# Reshaping an antibody interface with bacterial IF-1

The starting design is an antibody Fv whose heavy-chain loops lay mostly hydrophobic side chains against a loop and neighbouring strands of bacterial translation initiation factor IF-1.

Target sequence: MAKEDCIEMQGTILETLPNTMFRVELENGHVVTAHISGKMRKNYIRILTGDKVTVEMTPYDLSKGRIIFRSR

Starting design: VH: QVQLVQSGAEVKKPGASVKVSCKGSGYDFKLYMVHWVRQAPGQRLEWIGEILPLFRKTKYNQKFKGRVTLTVDISASTAYMELSSLRSEDTAVYYCARLMKLEDVIAIDIWGQGTLVTVSS VL: DVVMTQSPLSLPVTPGEPASISCRSSQSLVRSDGNRALNWYLQKPGQSPQLLIYGASNRFSGVPDRFSGSGSGTDFTLKISRVEAEDVGVYYCMQTLQTPFTFGQGTKVEIK

Co-folded model of the target and the binder:
């Protein structure tokens, strides 16, 4: 899938899920299940409920996302 | 049970507009792109444009830019294509279609039944 | 725009015999990740198109084993190992490398 077809949106962590996955509510109210990026995992970034994150999604499946950045 | 159901055939005069509806069922409508494709008599399929319902993000074939508008009503799980300033060469069957990711490739997996639009004076 | 060219445009076949349809693109359909942005559709008489093959060679769910796709770069082939009466219709290749997405002219397969 082409990398140029990505959508980024900010969201808030609603809950933590197994296997470093998270339920994230995006700015528009849409809820996705997202995993953290390999880079964030390698850098030991810890994500907690209520954290503000940036989620990357493919426009071809908006049910899933990848957390690429955390802001507090 | 996933299906796209389109509005009925239309007969229009040159210069008029037409709006075709496309209702999706059996899946979460807002999460998948809706594409529009037409087929004039004896001609190949021609891509018109796409809309991503959740973000209302559109992309159009430049051939139709300025004449086509794609919209959605998420609460009704319905997409619309409006084509204005109709000409006789716009006579075609218009399809809506769902595009989705199949493994690592995108493809249209579901087509609507088609809507014949006839433009004649 | 990516130009898609099919051959032949008309393909009369005897039931039980093989059929082969060629599709050529004006530029490579191989993505940077190695995947091929080429799909095949069948439009049976009076019906909407239906997906047969995605990614050049993957059969869509419910498509019989007699259908197979191959090719890469700019040359792609759809084969039907033994044509059955239900296989009649117009076959289209479609590129999804870039917008506007484009289709071949179609190949009409019919029983002779």
């Amino acid at each position: 899938m082409a990398k140029e077809d990505c959508i980024e949106m900010q969201g808030t962590i609603l809950e933590t899920l197994p296997n470093t996955m998270f339920r994230v509510e995006l700015e528009n109210g849409h809820v996705v299940t997202a995993h953290i990026s390999g880079k964030m995992r390698k850098n030991y970034i810890r994500i907690l409920t209520g954290d503000k994150v940036t989620v990357e999604m493919t426009p071809y499946d908006l049910s899933k996302g990848r957390i690429i950045f955390r802001s507090r | 049970q996933v299906q796209l159901v389109q509005s009925g055939a239309e007969v229009k005069k040159p210069g008029a507009s037409v709006k075709v509806s496309c209702k999706g069922s059996g899946y979460d409508f807002k999460l998948y792109m809706v594409h529009w494709v037409r087929q004039a008599p004896g001609q190949r399929l021609e891509w018109i444009g796409e809309i991503l319902p959740l973000f209302r993000k559109t992309k159009y074939n430049q051939k139709f830019k300025g004449r086509v508008t794609l919209t959605v009503d998420i609460s009704a799980s319905t997409a619309y294509m409006e084509l204005s300033s109709l000409r006789s060469e716009d006579t075609a069957v218009y399809y809506c279609a769902r595009l989705m990711k199949l493994e690592d490739v995108i493809a249209i997996d579901i087509w609507g039944q088609g809507t014949l639009v006839t433009v004649s004076s | 725009d990516v130009v898609m060219t099919q051959s032949p445009l008309s393909l009369p076949v005897t039931p039980g015999e093989p059929a082969s349809i060629s599709c050529r693109s004006s530029q490579s359909l191989v993505r940077s990740d190695g995947n091929r942005a080429l799909n095949w559709y069948l439009q049976k008489p009076g019906q909407s198109p239906q997906l047969l093959i995605y990614g050049a060679s993957n059969r869509f769910s419910g498509v019989p084993d007699r259908f197979s796709g191959s090719g890469s770069g700019t040359d792609f082939t759809l084969k039907i190992s033994r044509v059955e009466a239900e296989d009649v219709g117009v076959y289209y290749c479609m590129q999804t490398l870039q917008t506007p997405f484009t289709f071949g002219q179609g190949t009409k397969v019919e029983i002779k």

Antibody residues carry H: or L: for heavy or light chain and are numbered sequentially along each; unprefixed residues are the target's. CDR-H1 and CDR-H2 gather around Pro59 and Leu62, while CDR-H3 meets Tyr60 and Met1. All structures and outcomes here are predictions, with no measurements behind them.

## Phenylalanine at H:31 and H:52

Phenylalanines go in place of H:Leu31, which touches His30 and Leu62, and H:Leu52, which touches Pro59 and Leu62. For predicted binding, the pair is severely detrimental. No reliable pose emerges; the rings may crowd Leu62.

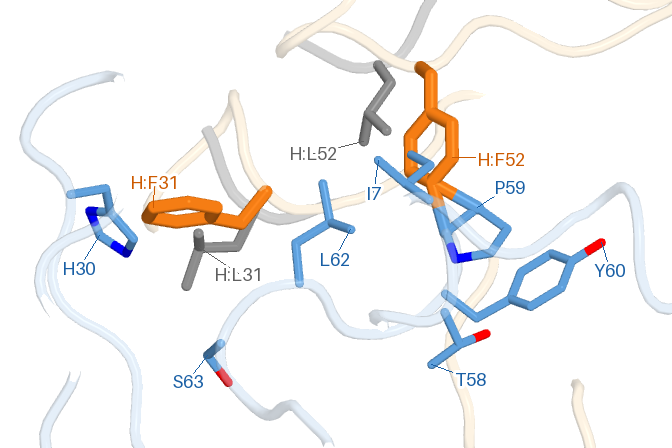
Phenylalanines at H:31 and H:52 near His30, Pro59 and Leu62, with old side chains gray, new ones orange and target residues blue. Dashes in these pictures mark polar contacts in a single prediction; the text follows the consensus of the predictions, so the two can differ.

## Proline at H:55, valine at H:99, leucine at H:106

Proline replaces H:Phe55, which covers Ile7, Met9 and Leu62; valine replaces H:Leu99, against Tyr60; and leucine replaces H:Ile106, against Met1 and Tyr60. With these, modelled binding weakens sharply. The docking becomes uncertain, perhaps because proline distorts CDR-H2 while valine offers Tyr60 less surface.

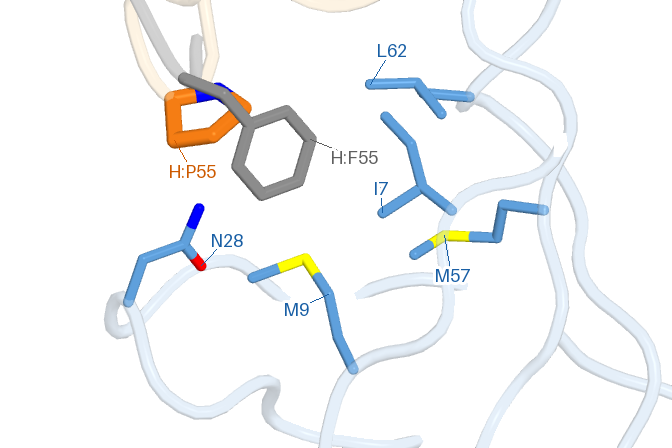
Proline at H:55 near Ile7, Met9 and Leu62.

## Glutamine at H:101, glutamate at L:98

This mutant has glutamine in place of H:Lys101, which rests on Met1, and glutamate in place of L:Gln98, which has no persistent contact. Against the starting design, its predicted binding is better, and it becomes the current lead.

H:Gln101 only grazes Met1, Thr58 and Tyr60, and L:Glu98 finds no steady partner, so these contacts leave the gain unexplained.

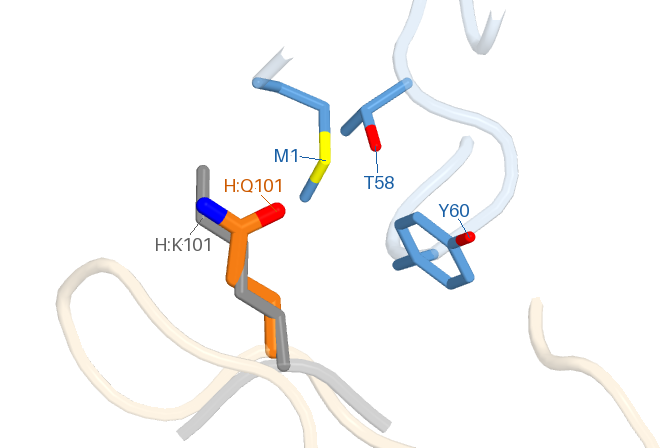
Glutamine at H:101 near Met1, Thr58 and Tyr60.

## Tryptophan at H:52, aspartate at H:54

Tryptophan goes in place of H:Leu52, on Pro59 and Leu62, and aspartate in place of H:Leu54, on His30 and Leu62. Carrying both, the antibody is expected to attach far less firmly. Its placement is unresolved; excess bulk or a charge beside Leu62 could be responsible.

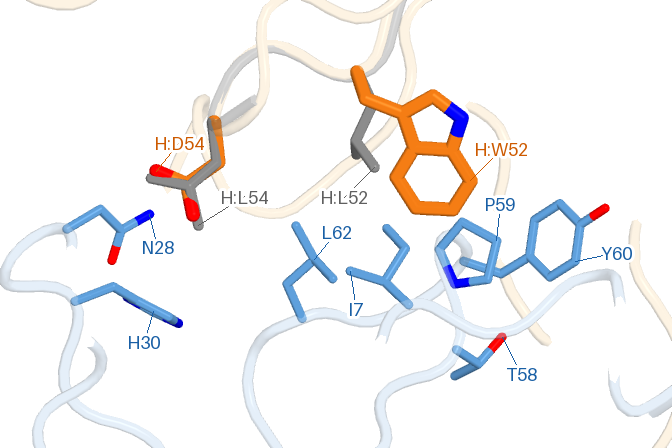
Tryptophan at H:52 and aspartate at H:54, overlaid on the earlier pose near His30, Pro59 and Leu62.

## Isoleucine at H:31 and H:101, arginine at H:106

In the current lead, H:Leu31 contacts His30, Leu62 and Ser63, and its backbone hydrogen-bonds to that of Leu62. Isoleucines replace it and the lightly engaged H:Gln101, while arginine replaces H:Ile106, against Tyr60. On this prediction, binding would be much weaker. No convincing complex forms. Branching near the backbone might disturb the hydrogen bond, or arginine might spoil nonpolar packing.

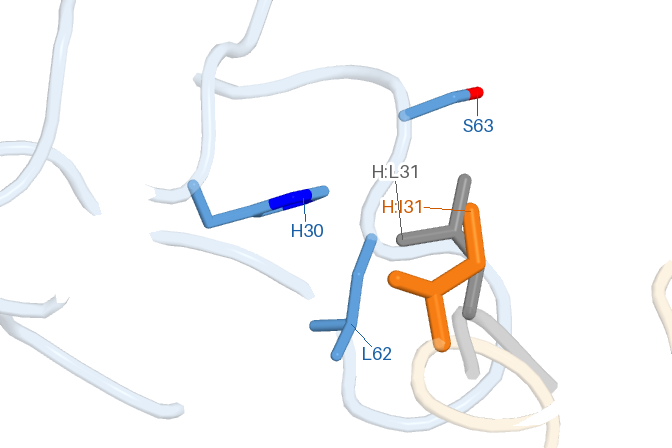
Isoleucine at H:31 near His30, Leu62 and Ser63.

## Phenylalanine at H:31, histidine at H:32, alanine at H:54

Phenylalanine replaces H:Leu31 and alanine replaces H:Leu54, both neighbours of His30 and Leu62, while histidine replaces H:Tyr32, against Asp61. The combination badly hurts computed binding and leaves no dependable pose. Both mutants with H:Phe31 fare poorly, suggesting crowding, though neither isolates it.

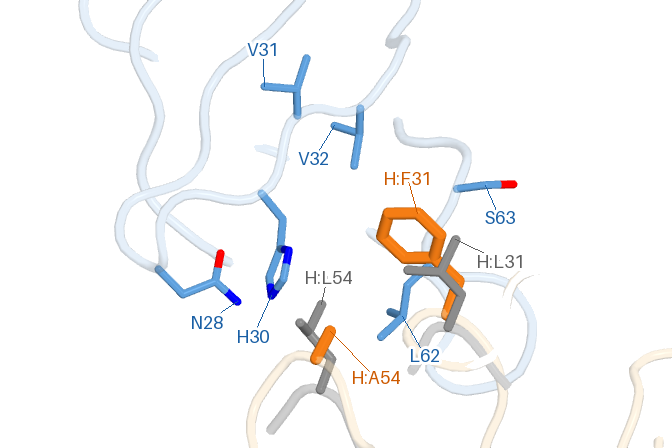
Phenylalanine at H:31 and alanine at H:54 near His30 and Leu62.

## Leucine at H:33 and H:55

Leucines go in place of H:Met33, on Pro59 and Tyr60, and H:Phe55, on Ile7, Met9, Met57 and Leu62. For predicted binding, the pair is roughly neutral, and the current lead stays. H:Leu33 keeps Tyr60, and H:Leu55 keeps Ile7 and Met9, apparently enough hydrophobic cover.

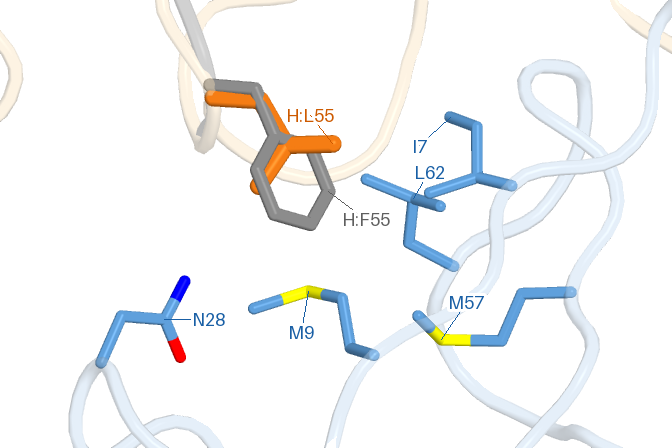
Leucine at H:55 near Ile7, Met9, Met57 and Leu62.

## Alanine at H:52, tryptophan at H:54

Alanine replaces H:Leu52 and tryptophan replaces H:Leu54, the leucines that share Leu62 and touch Pro59 and His30 respectively. With these, modelled binding weakens greatly. The pose is uncertain, but added bulk at one position probably cannot fill a hollow at the other.

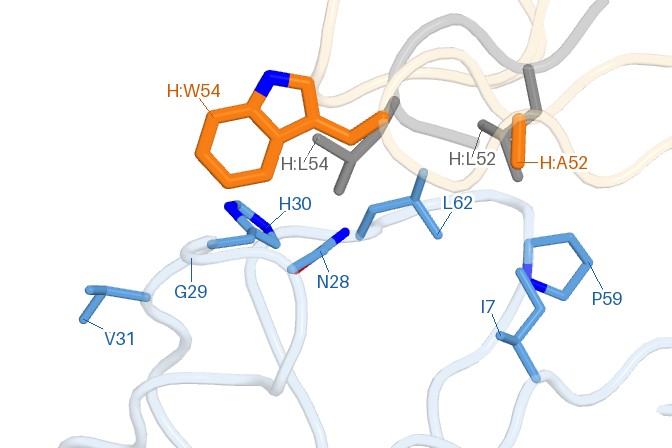
Alanine at H:52 and tryptophan at H:54 near His30, Pro59 and Leu62.

## Leucine at H:30, aspartate at H:54, methionine at H:55

Leucine replaces H:Lys30, which brushes His30 and Leu62; aspartate replaces H:Leu54, which presses on both; and methionine replaces H:Phe55, over the patch around Ile7. Against the current lead, predicted binding is far worse, with no trustworthy arrangement. Aspartate is again a suspect, since burying a carboxylate is costly.

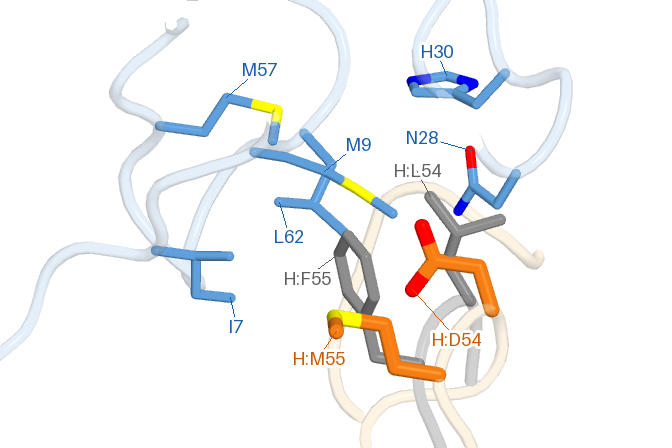
Aspartate at H:54 and methionine at H:55, overlaid on the earlier pose near Ile7, His30 and Leu62.

## Tyrosine at H:33, leucine at H:101

Tyrosine goes in place of H:Met33, on Pro59 and Tyr60, and leucine in place of H:Gln101, which skims Met1, Thr58 and Tyr60. Carrying these, the antibody is expected to attach about as firmly, and neither is kept. H:Tyr33 preserves methionine's contacts, suggesting room for a ring, and H:Leu101 settles against Tyr60.

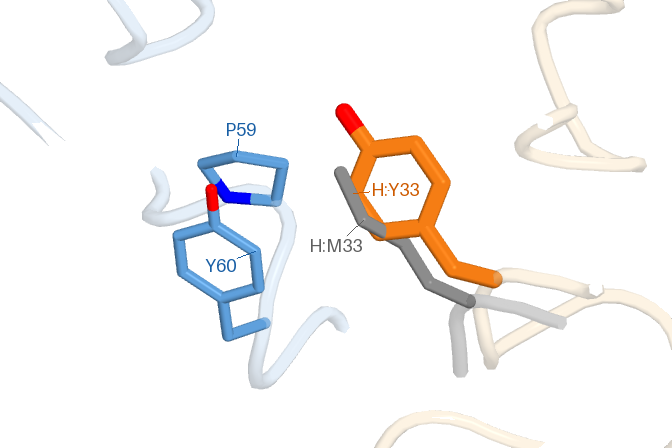
Tyrosine at H:33 near Pro59 and Tyr60.

## Tyrosine at H:99

The only replacement is tyrosine in place of H:Leu99, which lies against Tyr60. On this prediction, it would make binding much weaker. This change alone costs the complex a credible pose, probably because the space beside Tyr60 cannot take a longer, hydroxyl-tipped ring.

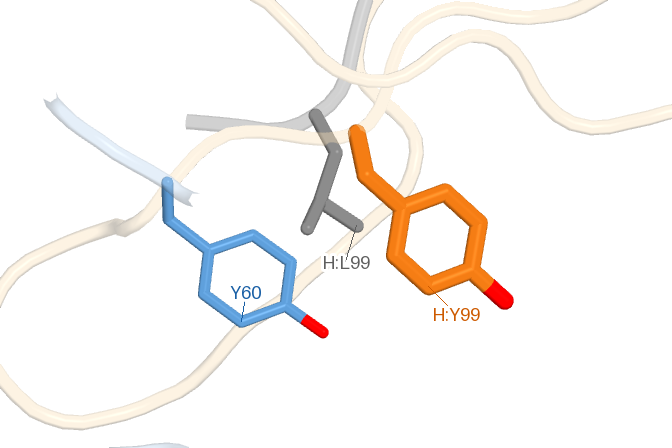
Tyrosine at H:99 near Tyr60.

## Arginine at H:32, asparagine at L:31

Arginine replaces H:Tyr32, against Asp61, and asparagine replaces L:Arg31, which just reaches Asp5. Together they hurt computed binding severely, leaving the docking unsettled. Although arginine could in principle pair with Asp61, tyrosine's shape may matter more; losing the charge near Asp5 could also contribute.

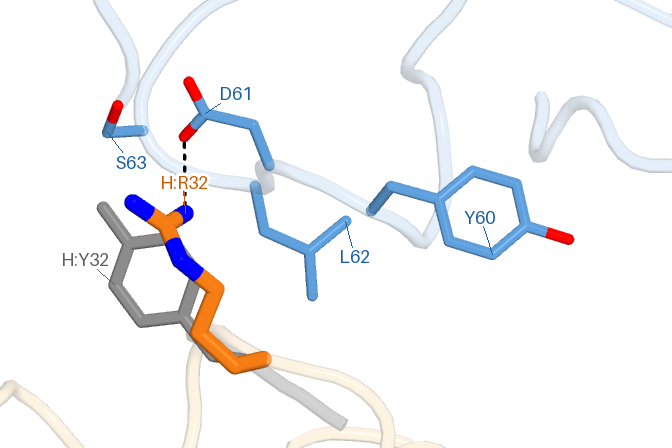
Arginine at H:32 near Tyr60, Asp61 and Leu62.

## Threonine at H:30, valine at H:99

Threonine goes in place of H:Lys30, at the edge of His30 and Leu62, and valine in place of H:Leu99, on Tyr60. For predicted binding, the pair is detrimental. H:Thr30 brushes only Leu62, and H:Val99 still meets Tyr60. The shorter valine may fit less snugly, though either replacement could be responsible.

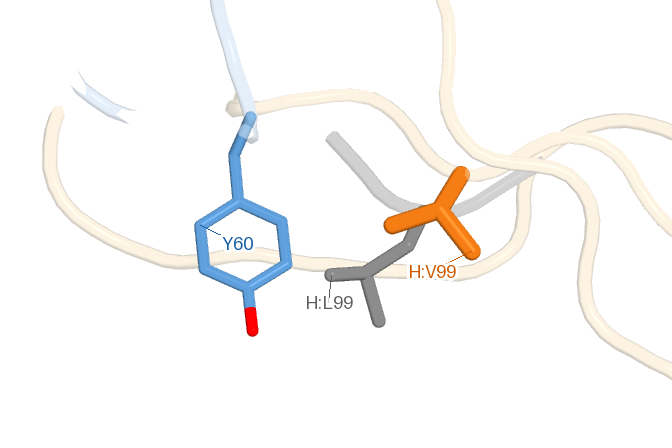
Valine at H:99 near Tyr60.

## Tryptophan at H:32, lysine at H:52, phenylalanine at H:54

Tryptophan replaces H:Tyr32, on Asp61, while lysine replaces H:Leu52 and phenylalanine replaces H:Leu54, both against Leu62. With these, modelled binding falls steeply. No clear pose remains; charge and extra bulk plausibly disrupt the leucine cluster.

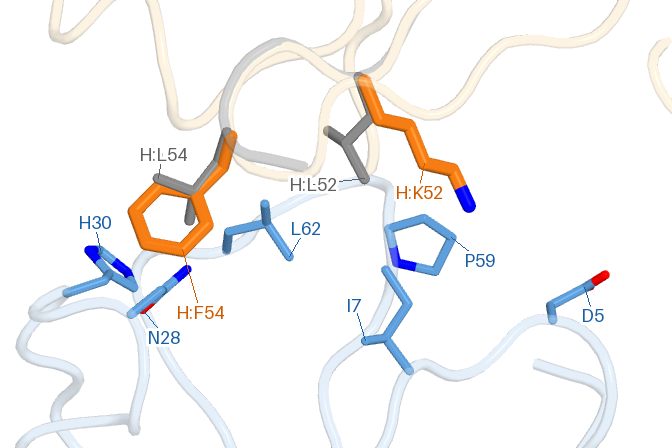
Lysine at H:52 and phenylalanine at H:54, overlaid on the earlier pose near His30, Pro59 and Leu62.

## Leucine at H:33

Leucine in place of H:Met33, which contacts Pro59 and Tyr60, now comes alone. Its predicted binding is about equivalent to that of the current lead, which stays. H:Leu33 holds Tyr60 but loses Pro59, while H:Lys59 gains a salt bridge to Asp5. These shifts may offset each other, or both may be minor.

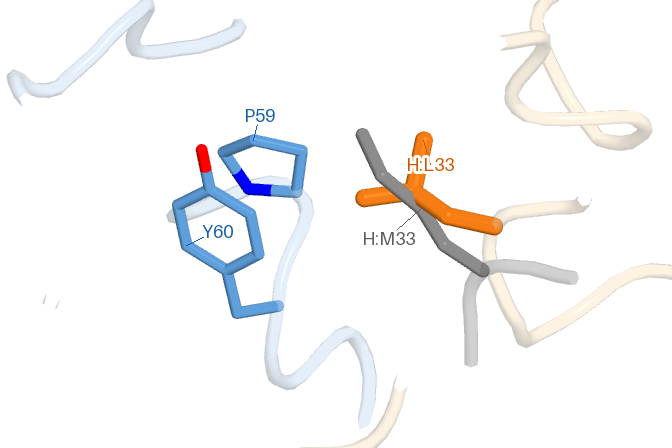
Leucine at H:33 near Pro59 and Tyr60.

## Arginine at H:57, tyrosine at H:101, phenylalanine at L:31

Arginine replaces H:Lys57, which has no steady partner; tyrosine replaces H:Gln101, loosely beside Met1, Thr58 and Tyr60; and phenylalanine replaces L:Arg31, which grazes Asp5. Carrying all three, the antibody is expected to attach more firmly, and this becomes the current lead.

H:Arg57 forms a salt bridge with Asp5. H:Tyr101 lies against Lys3, Thr58 and Tyr60 and hydrogen-bonds to the Lys3 backbone, while L:Phe31 covers Met1 and Lys3. Nearby, the H:Asp104 backbone gains a hydrogen bond to Lys3, and H:Ile106 picks up Ala2 and Lys3. The gain likely comes from gripping the target's N-terminal segment, though no single replacement can be credited.

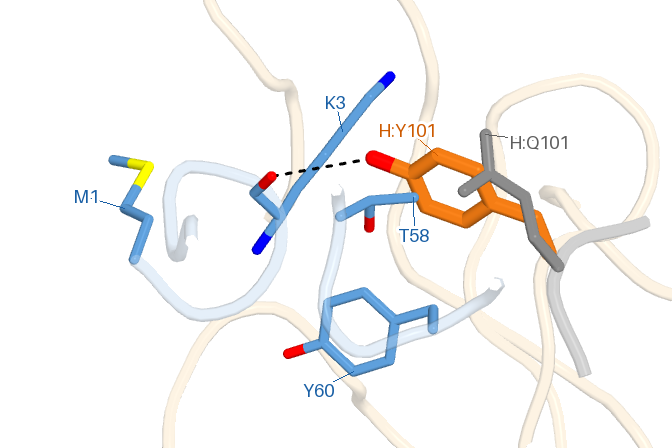
Tyrosine at H:101 near Met1, Lys3, Thr58 and Tyr60.

## Serine at L:35

Serine goes in place of L:Asn35, which makes only glancing contact with Lys3. On this prediction, it would make binding stronger, and it is kept. L:Ser35 hydrogen-bonds to Lys3, probably because its compact hydroxyl sits where the longer amide could not.

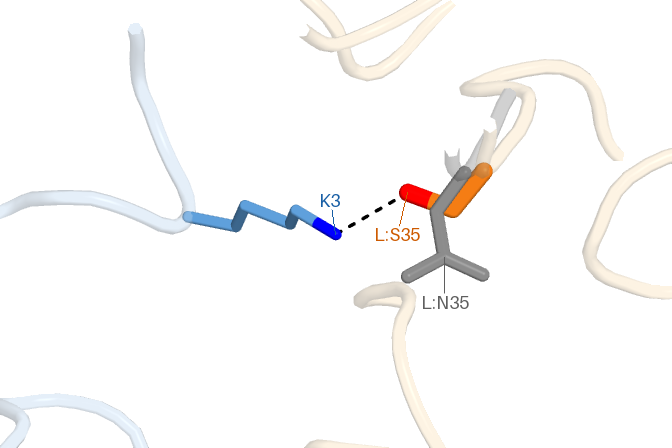
Serine at L:35 near Lys3.

## The resulting design and what IF-1 asks of a binder

The best design carries H:Arg57, H:Tyr101, L:Phe31, L:Ser35 and L:Glu98. Its predicted binding is far better than the starting design's, with moderate confidence in the modelled interface.

Final design: VH: QVQLVQSGAEVKKPGASVKVSCKGSGYDFKLYMVHWVRQAPGQRLEWIGEILPLFRRTKYNQKFKGRVTLTVDISASTAYMELSSLRSEDTAVYYCARLMYLEDVIAIDIWGQGTLVTVSS VL: DVVMTQSPLSLPVTPGEPASISCRSSQSLVFSDGSRALNWYLQKPGQSPQLLIYGASNRFSGVPDRFSGSGSGTDFTLKISRVEAEDVGVYYCMQTLETPFTFGQGTKVEIK

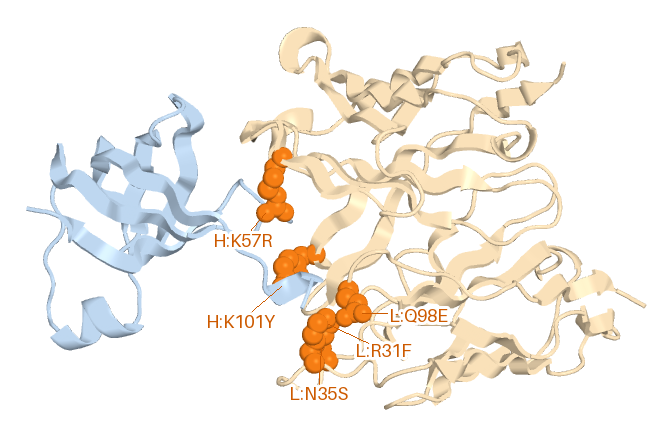
The whole final complex, target pale blue and binder pale orange, with side chains that differ from the start as orange spheres.

The predictions favor a closely fitted hydrophobic core against the loop from Pro59 to Leu62: leucines at H:31, H:52 and H:54 around Leu62, H:Tyr32 against Asp61, and H:Leu99 and H:Ile106 against Tyr60. There appears to be latitude for methionine, leucine or tyrosine at H:33, and for phenylalanine or leucine at H:55.

Around that core, they favor engaging the N-terminal segment, with arginine at H:57 for Asp5, aromatic rings at H:101 and L:31 alongside Lys3, and a small hydrogen-bonding side chain at L:35. In the final model, L:Asp33 also forms a salt bridge with Lys3, while L:Phe101 and the L:Leu97 backbone hold Ala2.

They disfavor tyrosine at H:99 and, on evidence from combined replacements only, charge or large size changes in the leucines around Leu62.